The starting design is a 64-residue minibinder with two helices and a short tail, set against a bacterial restriction endonuclease subunit S (possibly just one domain of it).

Target: MKFDIWSFEKKPLPEILSFIVDNRGKTVPTTHSGHILIATNCVRNESLYPSYEKIRYLSEETYQNWFRAHPKPGDILFVCKGTPGRVCMVPDPIDFCIAQDMVALRVNDAKVYNKYLLSVLRSVKIQKQIEQTSVGDVIPHFKKSFFDQLLIPIPSMEIQKIIGDYYFAFSEKIEINKKINDNLVA

Starting binder: MSEKEALLLLLSAVKEEADGEYEEVLEEVKENGIDSDKALEKLQKILNYFIDALLTDVNDTSKR

The predicted pose of the binder on its target:
């Protein structure tokens, strides 16, 4: 018998989340220093965590008052606009806010393991579905209303942890090498 | 065989292959000074193989 994750019972993505950090709306006011604000270019499927590129800053007042919510360590960042379906993990500690063209997905720990969910979202099957479902010819957009179309296989928590922990361990080896190279490139 | 046993057999094979390929890339970089971008590209392909092997839809012939 061959293992097939897609043979397990599936649940719509919103059903296995406890919260979605979604601060859509107007462009947030920025400053020359303060809290880090990252945009969609900082999130790539090839990196476990955000890459700080062309970052902007915002004031403490904006940090506290502009946003509906902020991401927390262990959330999954999901790019909704531009190149929808780019995902990465929010690190511990977190030192940034997120821009309006992405969301942070907070798992319900009783239903899904976050490291497992990250691996599934990066799978060929889910990435193809995100691309095919996205709308807009010039700037693709994966609307939040489309999240319920993403059907996530939910094996036992034990199987989820085996897959998620192994994916993360191997990805962390690669991430170390990627950080070294990013620091060397001017 | 149970799903867990099938997963552990698959994981054992995938882990051994992925770890071996990773070490070969690092040795090649160490010995030959391969461009860092090329090394990262090879490492990312190994990770994609790992994901594909563990998260394969066995009934999806369009997976490539």
């Amino acid at each position: 018998m061959k293992f097939d994750i897609w043979s397990f019972e599936k649940k719509p993505l919103p059903e296995i989340l406890s919260f979605i950090v979604d601060n859509r709306g107007k462009t947030v006011p920025t400053t020359h220093s303060g809290h880090i604000l990252i945009a969609t270019n900082c999130v790539r499927n090839e990196s476990l965590y955000p890459s700080y590129e062309k970052i902007r800053y915002l004031s403490e007042e904006t940090y506290q008052n502009w946003f509906r919510a902020h991401p927390k360590p262990g959330d999954i960042l999901f790019v909704c606009k531009g190149t929808p379906g780019r995902v990465c993990m929010v690190p511990d500690p977190i030192d940034f806010c997120i821009a309006q063209d992405m969301v942070a997905l907070r798992v319900n720990d009783a239903k899904v393991y976050n490291k497992y969910l990250l691996s599934v979202l990066r799978s060929v099957k889910i990435q193809k579905q995100i691309e095919q479902t996205s709308v807009g010819d010039v700037i693709p957009h994966f609307k939040k209303s489309f999240f319920d179309q993403l059907l996530i296989p939910i094996p036992s928590m034990e199987i989820q942890k085996i897959i998620g922990d192994y994916y993360f361990a191997f990805s962390e080896k690669i991430e170390i090498n990627k950080k070294i190279n990013d620091n060397l490139v001017a | 065989m149970s799903e867990k046993e099938a997963l552990l057999l698959l994981l054992s094979a995938v882990k051994e292959e992925a770890d071996g390929e990773y070490e070969e890339v690092l040795e090649e970089v160490k010995e030959n000074g391969i461009d860092s971008d090329k090394a990262l590209e090879k490492l990312q392909k190994i990770l994609n193989y790992f994901i594909d092997a563990l998260l394969t839809d066995v009934n999806d012939t369009s997976k490539r």

Both binder helices lie along the target helix running from about E158 to D182. Binder L7, L11, L43, L47 and F50 cover its hydrophobic face, while K4 and D19 form salt bridges with target E158 and K173. The tail sits by the target's N-terminus. All structures and binding changes here are computed, with nothing measured at the bench.

## Mutant 1: A6E, S36R, Q44W

Together, A6E, S36R and Q44W are predicted to improve binding. Binder Q44 touches only target E46, whereas the tryptophan spreads across E46, S47, L48, S171 and I174 and hydrogen-bonds to the E46 backbone. Binder R36 trades the serine's contacts with target N181 for a salt bridge to D182, and binder E6 only grazes target K2 and F3.

The broad indole ring and the new charge pair are plausible contributors, though neither is tested alone. This becomes the parent sequence.

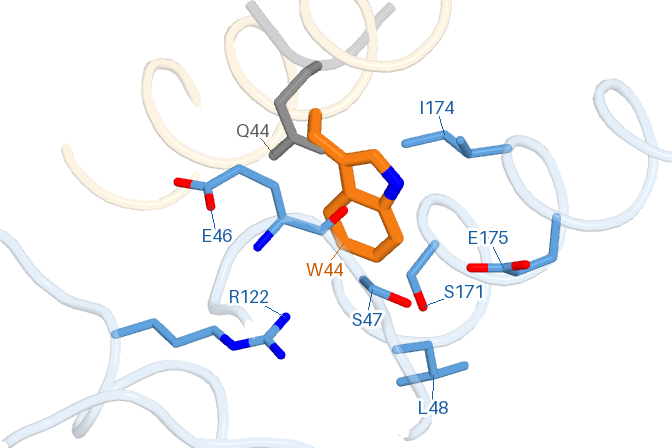
Q44W beside target E46, S47, L48, S171 and I174, with the old side chain gray, the new one orange and target residues blue. Here and below, any dashes link polar atoms that lie close in one sampled model; the discussion ignores those that don't recur across predictions.

## Mutant 2: K4F, D57W

Combining K4F with D57W is predicted to impair binding severely, leaving no reliable pose. In the parent, binder K4 lies against target E158 and I162 and forms a salt bridge with E158, which phenylalanine cannot do. Binder D57 has no stable contact to lose, but tryptophan adds considerable bulk to the tail. Either could be responsible, and both are dropped.

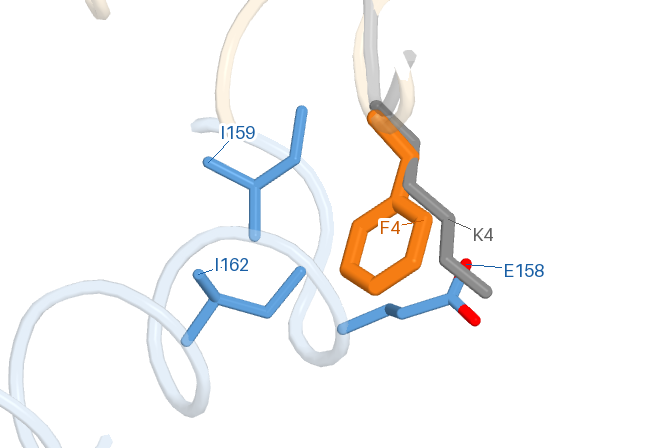
K4F laid onto the parent's pose, near target E158, I159 and I162.

## Mutant 3: T56N

T56N leaves predicted binding essentially unchanged. The binder's threonine brushes target D4 and W6, while asparagine rests against W6 and hydrogen-bonds to it. A bond from a flexible tail may gain little over bonding to water. The parent keeps T56.

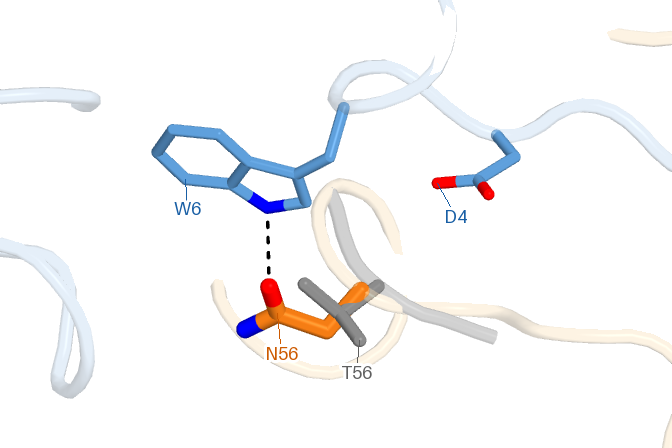
T56N next to target D4 and W6.

## Mutant 4: Y22F, W44Q, K63P

The replacements Y22F, W44Q and K63P are predicted to impair binding. Without its hydroxyl, binder residue 22 still touches target K173 and N177 but loses its hydrogen bonds to both, along with its contact with F170. Binder Q44 gives up the tryptophan's wide footprint and hardly reaches target E46. Binder position 63 makes no lasting contact either way.

The losses at 22 and 44 are the likelier causes, in unknown shares. The parent sequence stands.

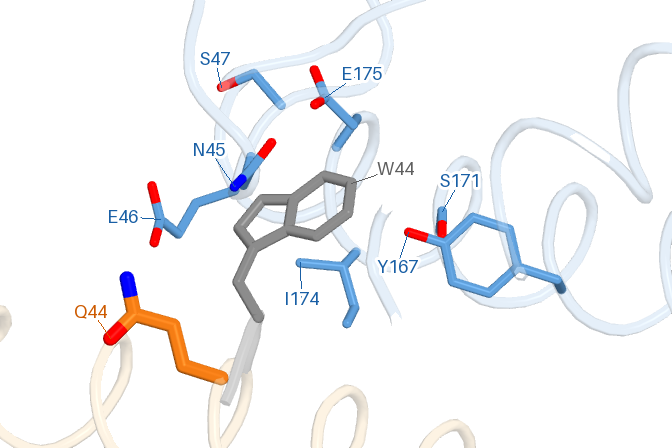
W44Q among target residues including E46, S47, S171 and I174.

## Mutant 5: E16K

Predicted binding stays about level with E16K. Neither side chain at this binder helix 1 position holds a contact with the target, which probably explains why reversing the charge matters so little. It is not carried forward.

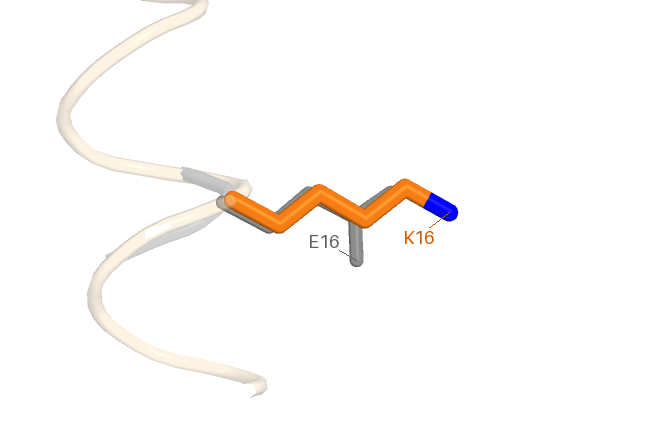
E16K, with no target residue near enough to draw.

## Mutant 6: I51V

I51V makes no appreciable difference to predicted binding. Valine lies against target Y166 and Y167 just as isoleucine does, so the smaller branched side chain seems sufficient. Nearby, binder L55 picks up target S119 and S123, and binder D57 picks up W6, without a net benefit. I51 stays.

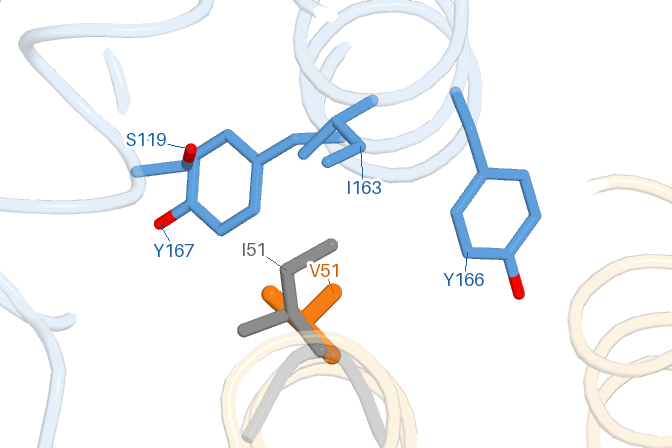
I51V with target S119, I163, Y166 and Y167.

## Mutant 7: L8F, R36K, D57E

With L8F, R36K and D57E, the prediction is impaired binding and an uncertain pose. In the parent, binder L8 rests on target I162, R36 pairs with target D182, and D57 has no settled partner. Phenylalanine might crowd I162, and lysine keeps the charge but lacks arginine's reach and forked hydrogen bonding. These remain guesses without a trustworthy structure, and none of the three is kept.

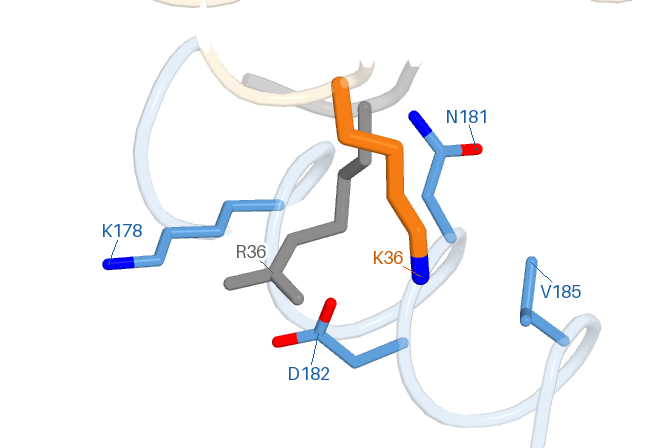
R36K near target K178, N181 and D182.

## Mutant 8: Y22P, L55W

Y22P plus L55W is predicted to impair binding drastically, and no convincing complex emerges. Proline removes the binder tyrosine's hydrogen bonds to target K173 and N177 and probably distorts helix 1. At the end of binder helix 2, L55 nestles against target I5 and I163 and makes a backbone hydrogen bond with I5, an arrangement that tryptophan may be too large for. The parent is unchanged.

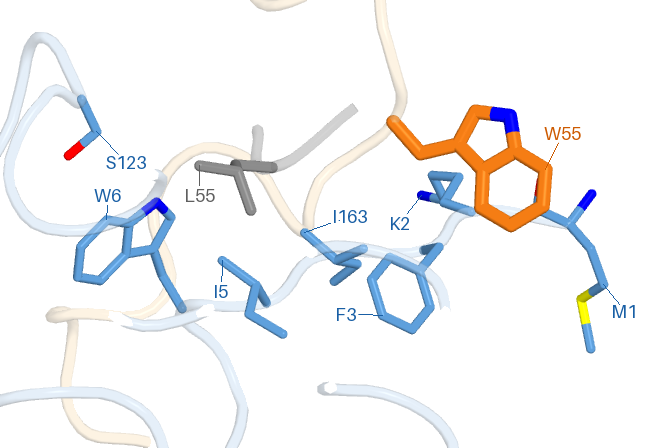
L55W superposed on the parent's pose, with surrounding target residues including F3, I5, W6 and I163.

## Mutant 9: L43I

On its own, L43I is predicted to impair binding. Both binder side chains touch target I174, so the contacts don't explain the drop. Isoleucine branches closer to the backbone, which may suit the helix or the local fit less well. Leucine is retained.

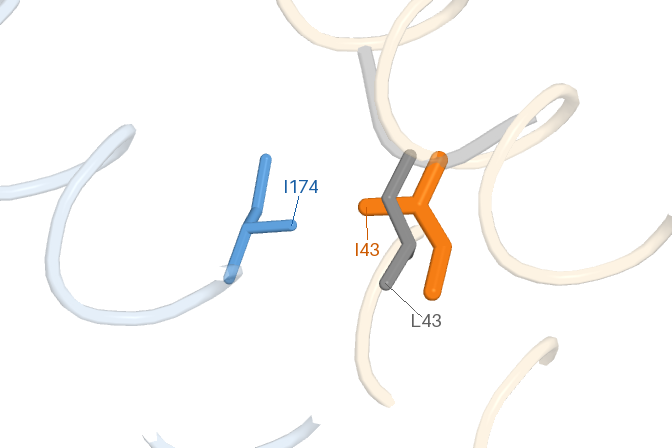
L43I against target I174.

## Mutant 10: L7V, L8S

The pair L7V and L8S is expected to impair binding. Binder L7 reaches into a hydrophobic cluster of target F3, I159, I162 and I163, but valine reaches only F3 and I159. Binder S8 scarcely meets I162, which the leucine covers.

Binder L11 gains contact with target I162, while binder K4 loses it and L55 loses target I163. The smaller side chains probably leave this greasy patch underfilled, and both leucines stay.

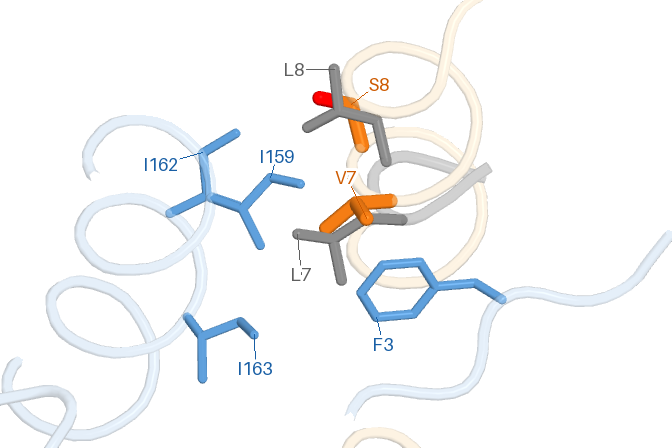
L7V and L8S facing target F3, I159, I162 and I163.

## Mutant 11: E3R, D57K

Two charge reversals, E3R and D57K, are predicted to impair binding. Binder R3 keeps the glutamate's contact with target F8 and adds a hydrogen bond to S7. Binder K57 only skims target F3, and binder I51 gains target S119.

Those contacts don't account for the result. One possibility is that positive charge is unwelcome near the binder's own K4 or the target's K2. The mutant is set aside.

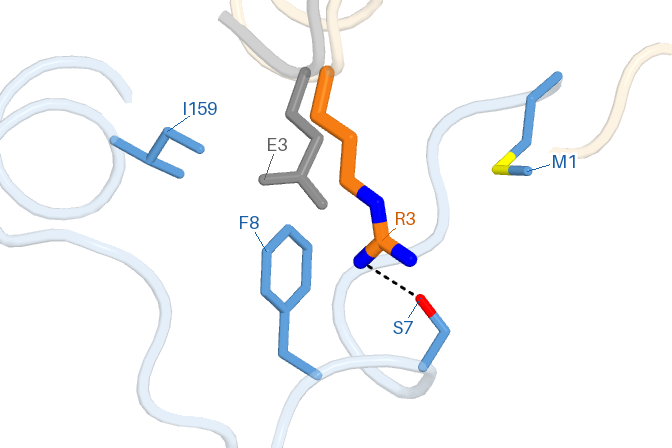
E3R near target M1, S7, F8 and I159.

## Mutant 12: D52E

The single replacement D52E is predicted to improve binding. In the parent, binder D52 touches target V124 and hydrogen-bonds to its backbone. Glutamate keeps both interactions and also contacts S123, so the extra methylene may let it reach this edge more comfortably.

Elsewhere, binder V14 gains target Y166 and binder W44 loses target L48. This mutant is the new parent sequence.

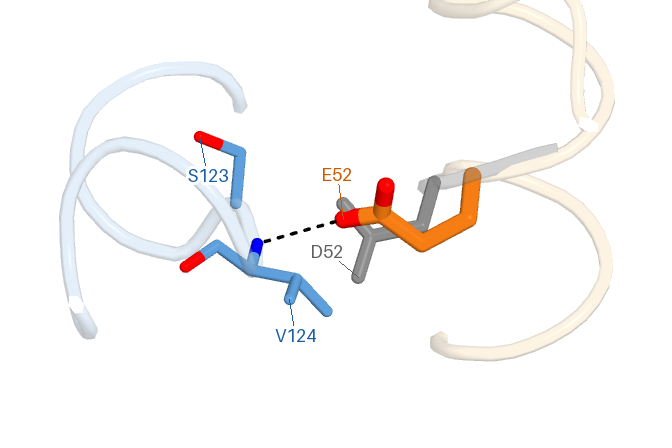
D52E alongside target S123 and V124.

## Mutant 13: D19P, D57Q

A large impairment of binding is predicted for D19P with D57Q, and the binder's placement becomes unreliable. Proline removes binder D19's salt bridge to target K173 and cannot donate the backbone hydrogen bond that helix 1 needs. Binder D57, which in this parent touches target K2 and D4, loses its charge. The proline is the stronger suspect, though it is not isolated. Neither replacement is kept.

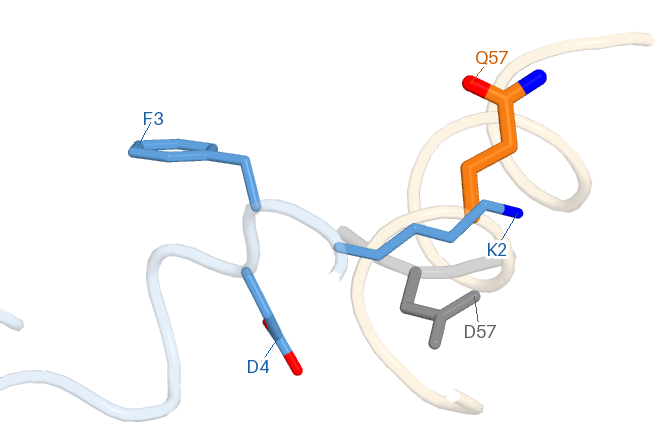
D57Q overlaid on the parent's pose, by target K2, F3 and D4.

## Mutant 14: L7P, I46M, L47V

L7P, I46M and L47V together are predicted to impair binding heavily, with no dependable pose. All three alter the binder's hydrophobic face. In the parent, L7 fills the cluster around target F3 and I159, binder I46 leans on target F170, and binder L47 spans target Y167, F170, S171 and I174.

Proline likely disrupts helix 1, valine shortens a central side chain, and methionine adds flexibility. Their effects can't be separated, and the parent sequence stays.

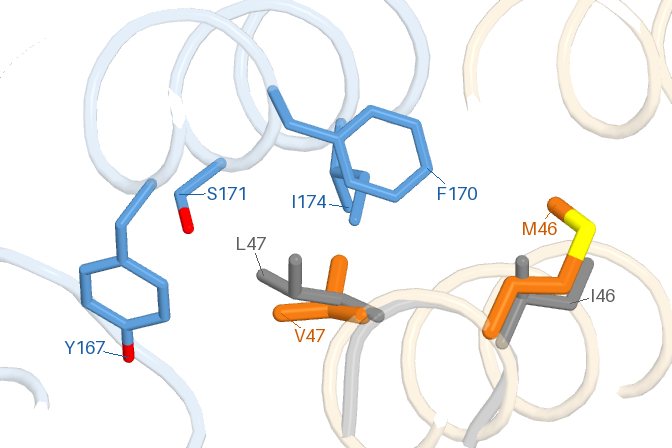
L47V and I46M opposite target Y167, F170, S171 and I174.

## Mutant 15: A18S, L40I

A18S with L40I is predicted to improve binding greatly. Binder S18 keeps alanine's contact with target F170 and adds a hydrogen bond to Y166, offering a small polar partner for the tyrosine's hydroxyl. Binder I40 keeps leucine's contact with target K178 and also reaches I174.

Binder L47 and I51 gain contact with target Y166, while binder K15 loses it and L47 loses I174. The gain may reflect this resettling around the aromatic rings, and can't be assigned to either replacement alone. Both are carried forward.

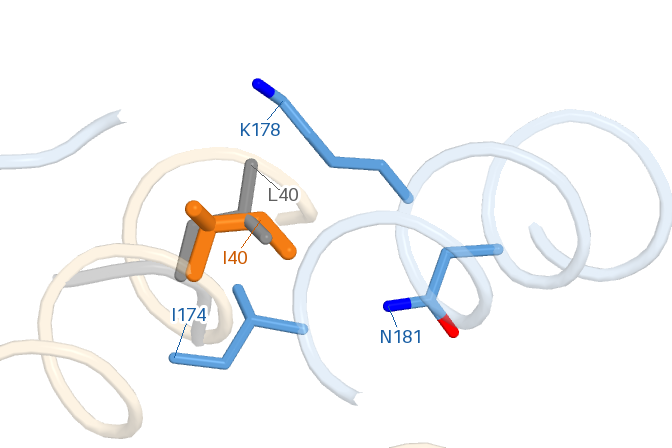
L40I near target I174, K178 and N181.

## The final design and what the target favors

Mutant 15 is the best design overall, carrying A6E, A18S, S36R, L40I, Q44W and D52E. Its modelled interface is confident, and its predicted binding is far better than that of the start.

Final binder: MSEKEELLLLLSAVKEESDGEYEEVLEEVKENGIDRDKAIEKLWKILNYFIEALLTDVNDTSKR

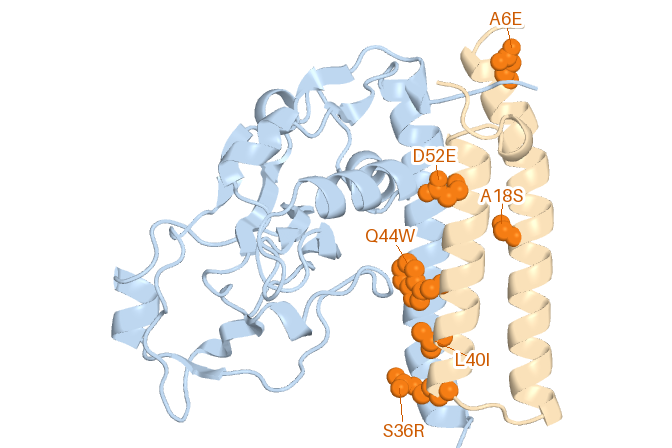
The final complex, with the target pale blue, the binder pale orange and side chains that differ from the start as orange spheres.

The predictions favor a continuous hydrophobic face along the target's long helix. That means leucine-sized side chains at binder 7 and 8 for the patch around target I162, and nonpolar residues at binder 11, 46, 47 and 51 over target Y166, Y167 and F170. Valine is tolerated at 51. Near target I174, leucine is preferred to isoleucine at binder 43, while the best design has isoleucine at 40 and a tryptophan at 44 that extends to the target's E46 loop.

Around that face, the favored design places polar groups with specific partners. Binder S18 and Y22 hydrogen-bond to target Y166 and N177, and binder K4, D19 and R36 pair with target E158, K173 and D182. At binder 52, glutamate is favored over aspartate for reaching target S123 and V124. Of the six retained replacements, only that one is tested alone.

The predictions argue against prolines in binder helix 1, shrinking the leucines at 7 and 8, and stripping the contacts of Y22 and W44. Added bulk at binder 4, 8 or 55, positive charge at 3 and any change at 57 also deserve caution, although each appears only alongside other replacements. The changes tried at binder 16 and 56 offer no predicted gain.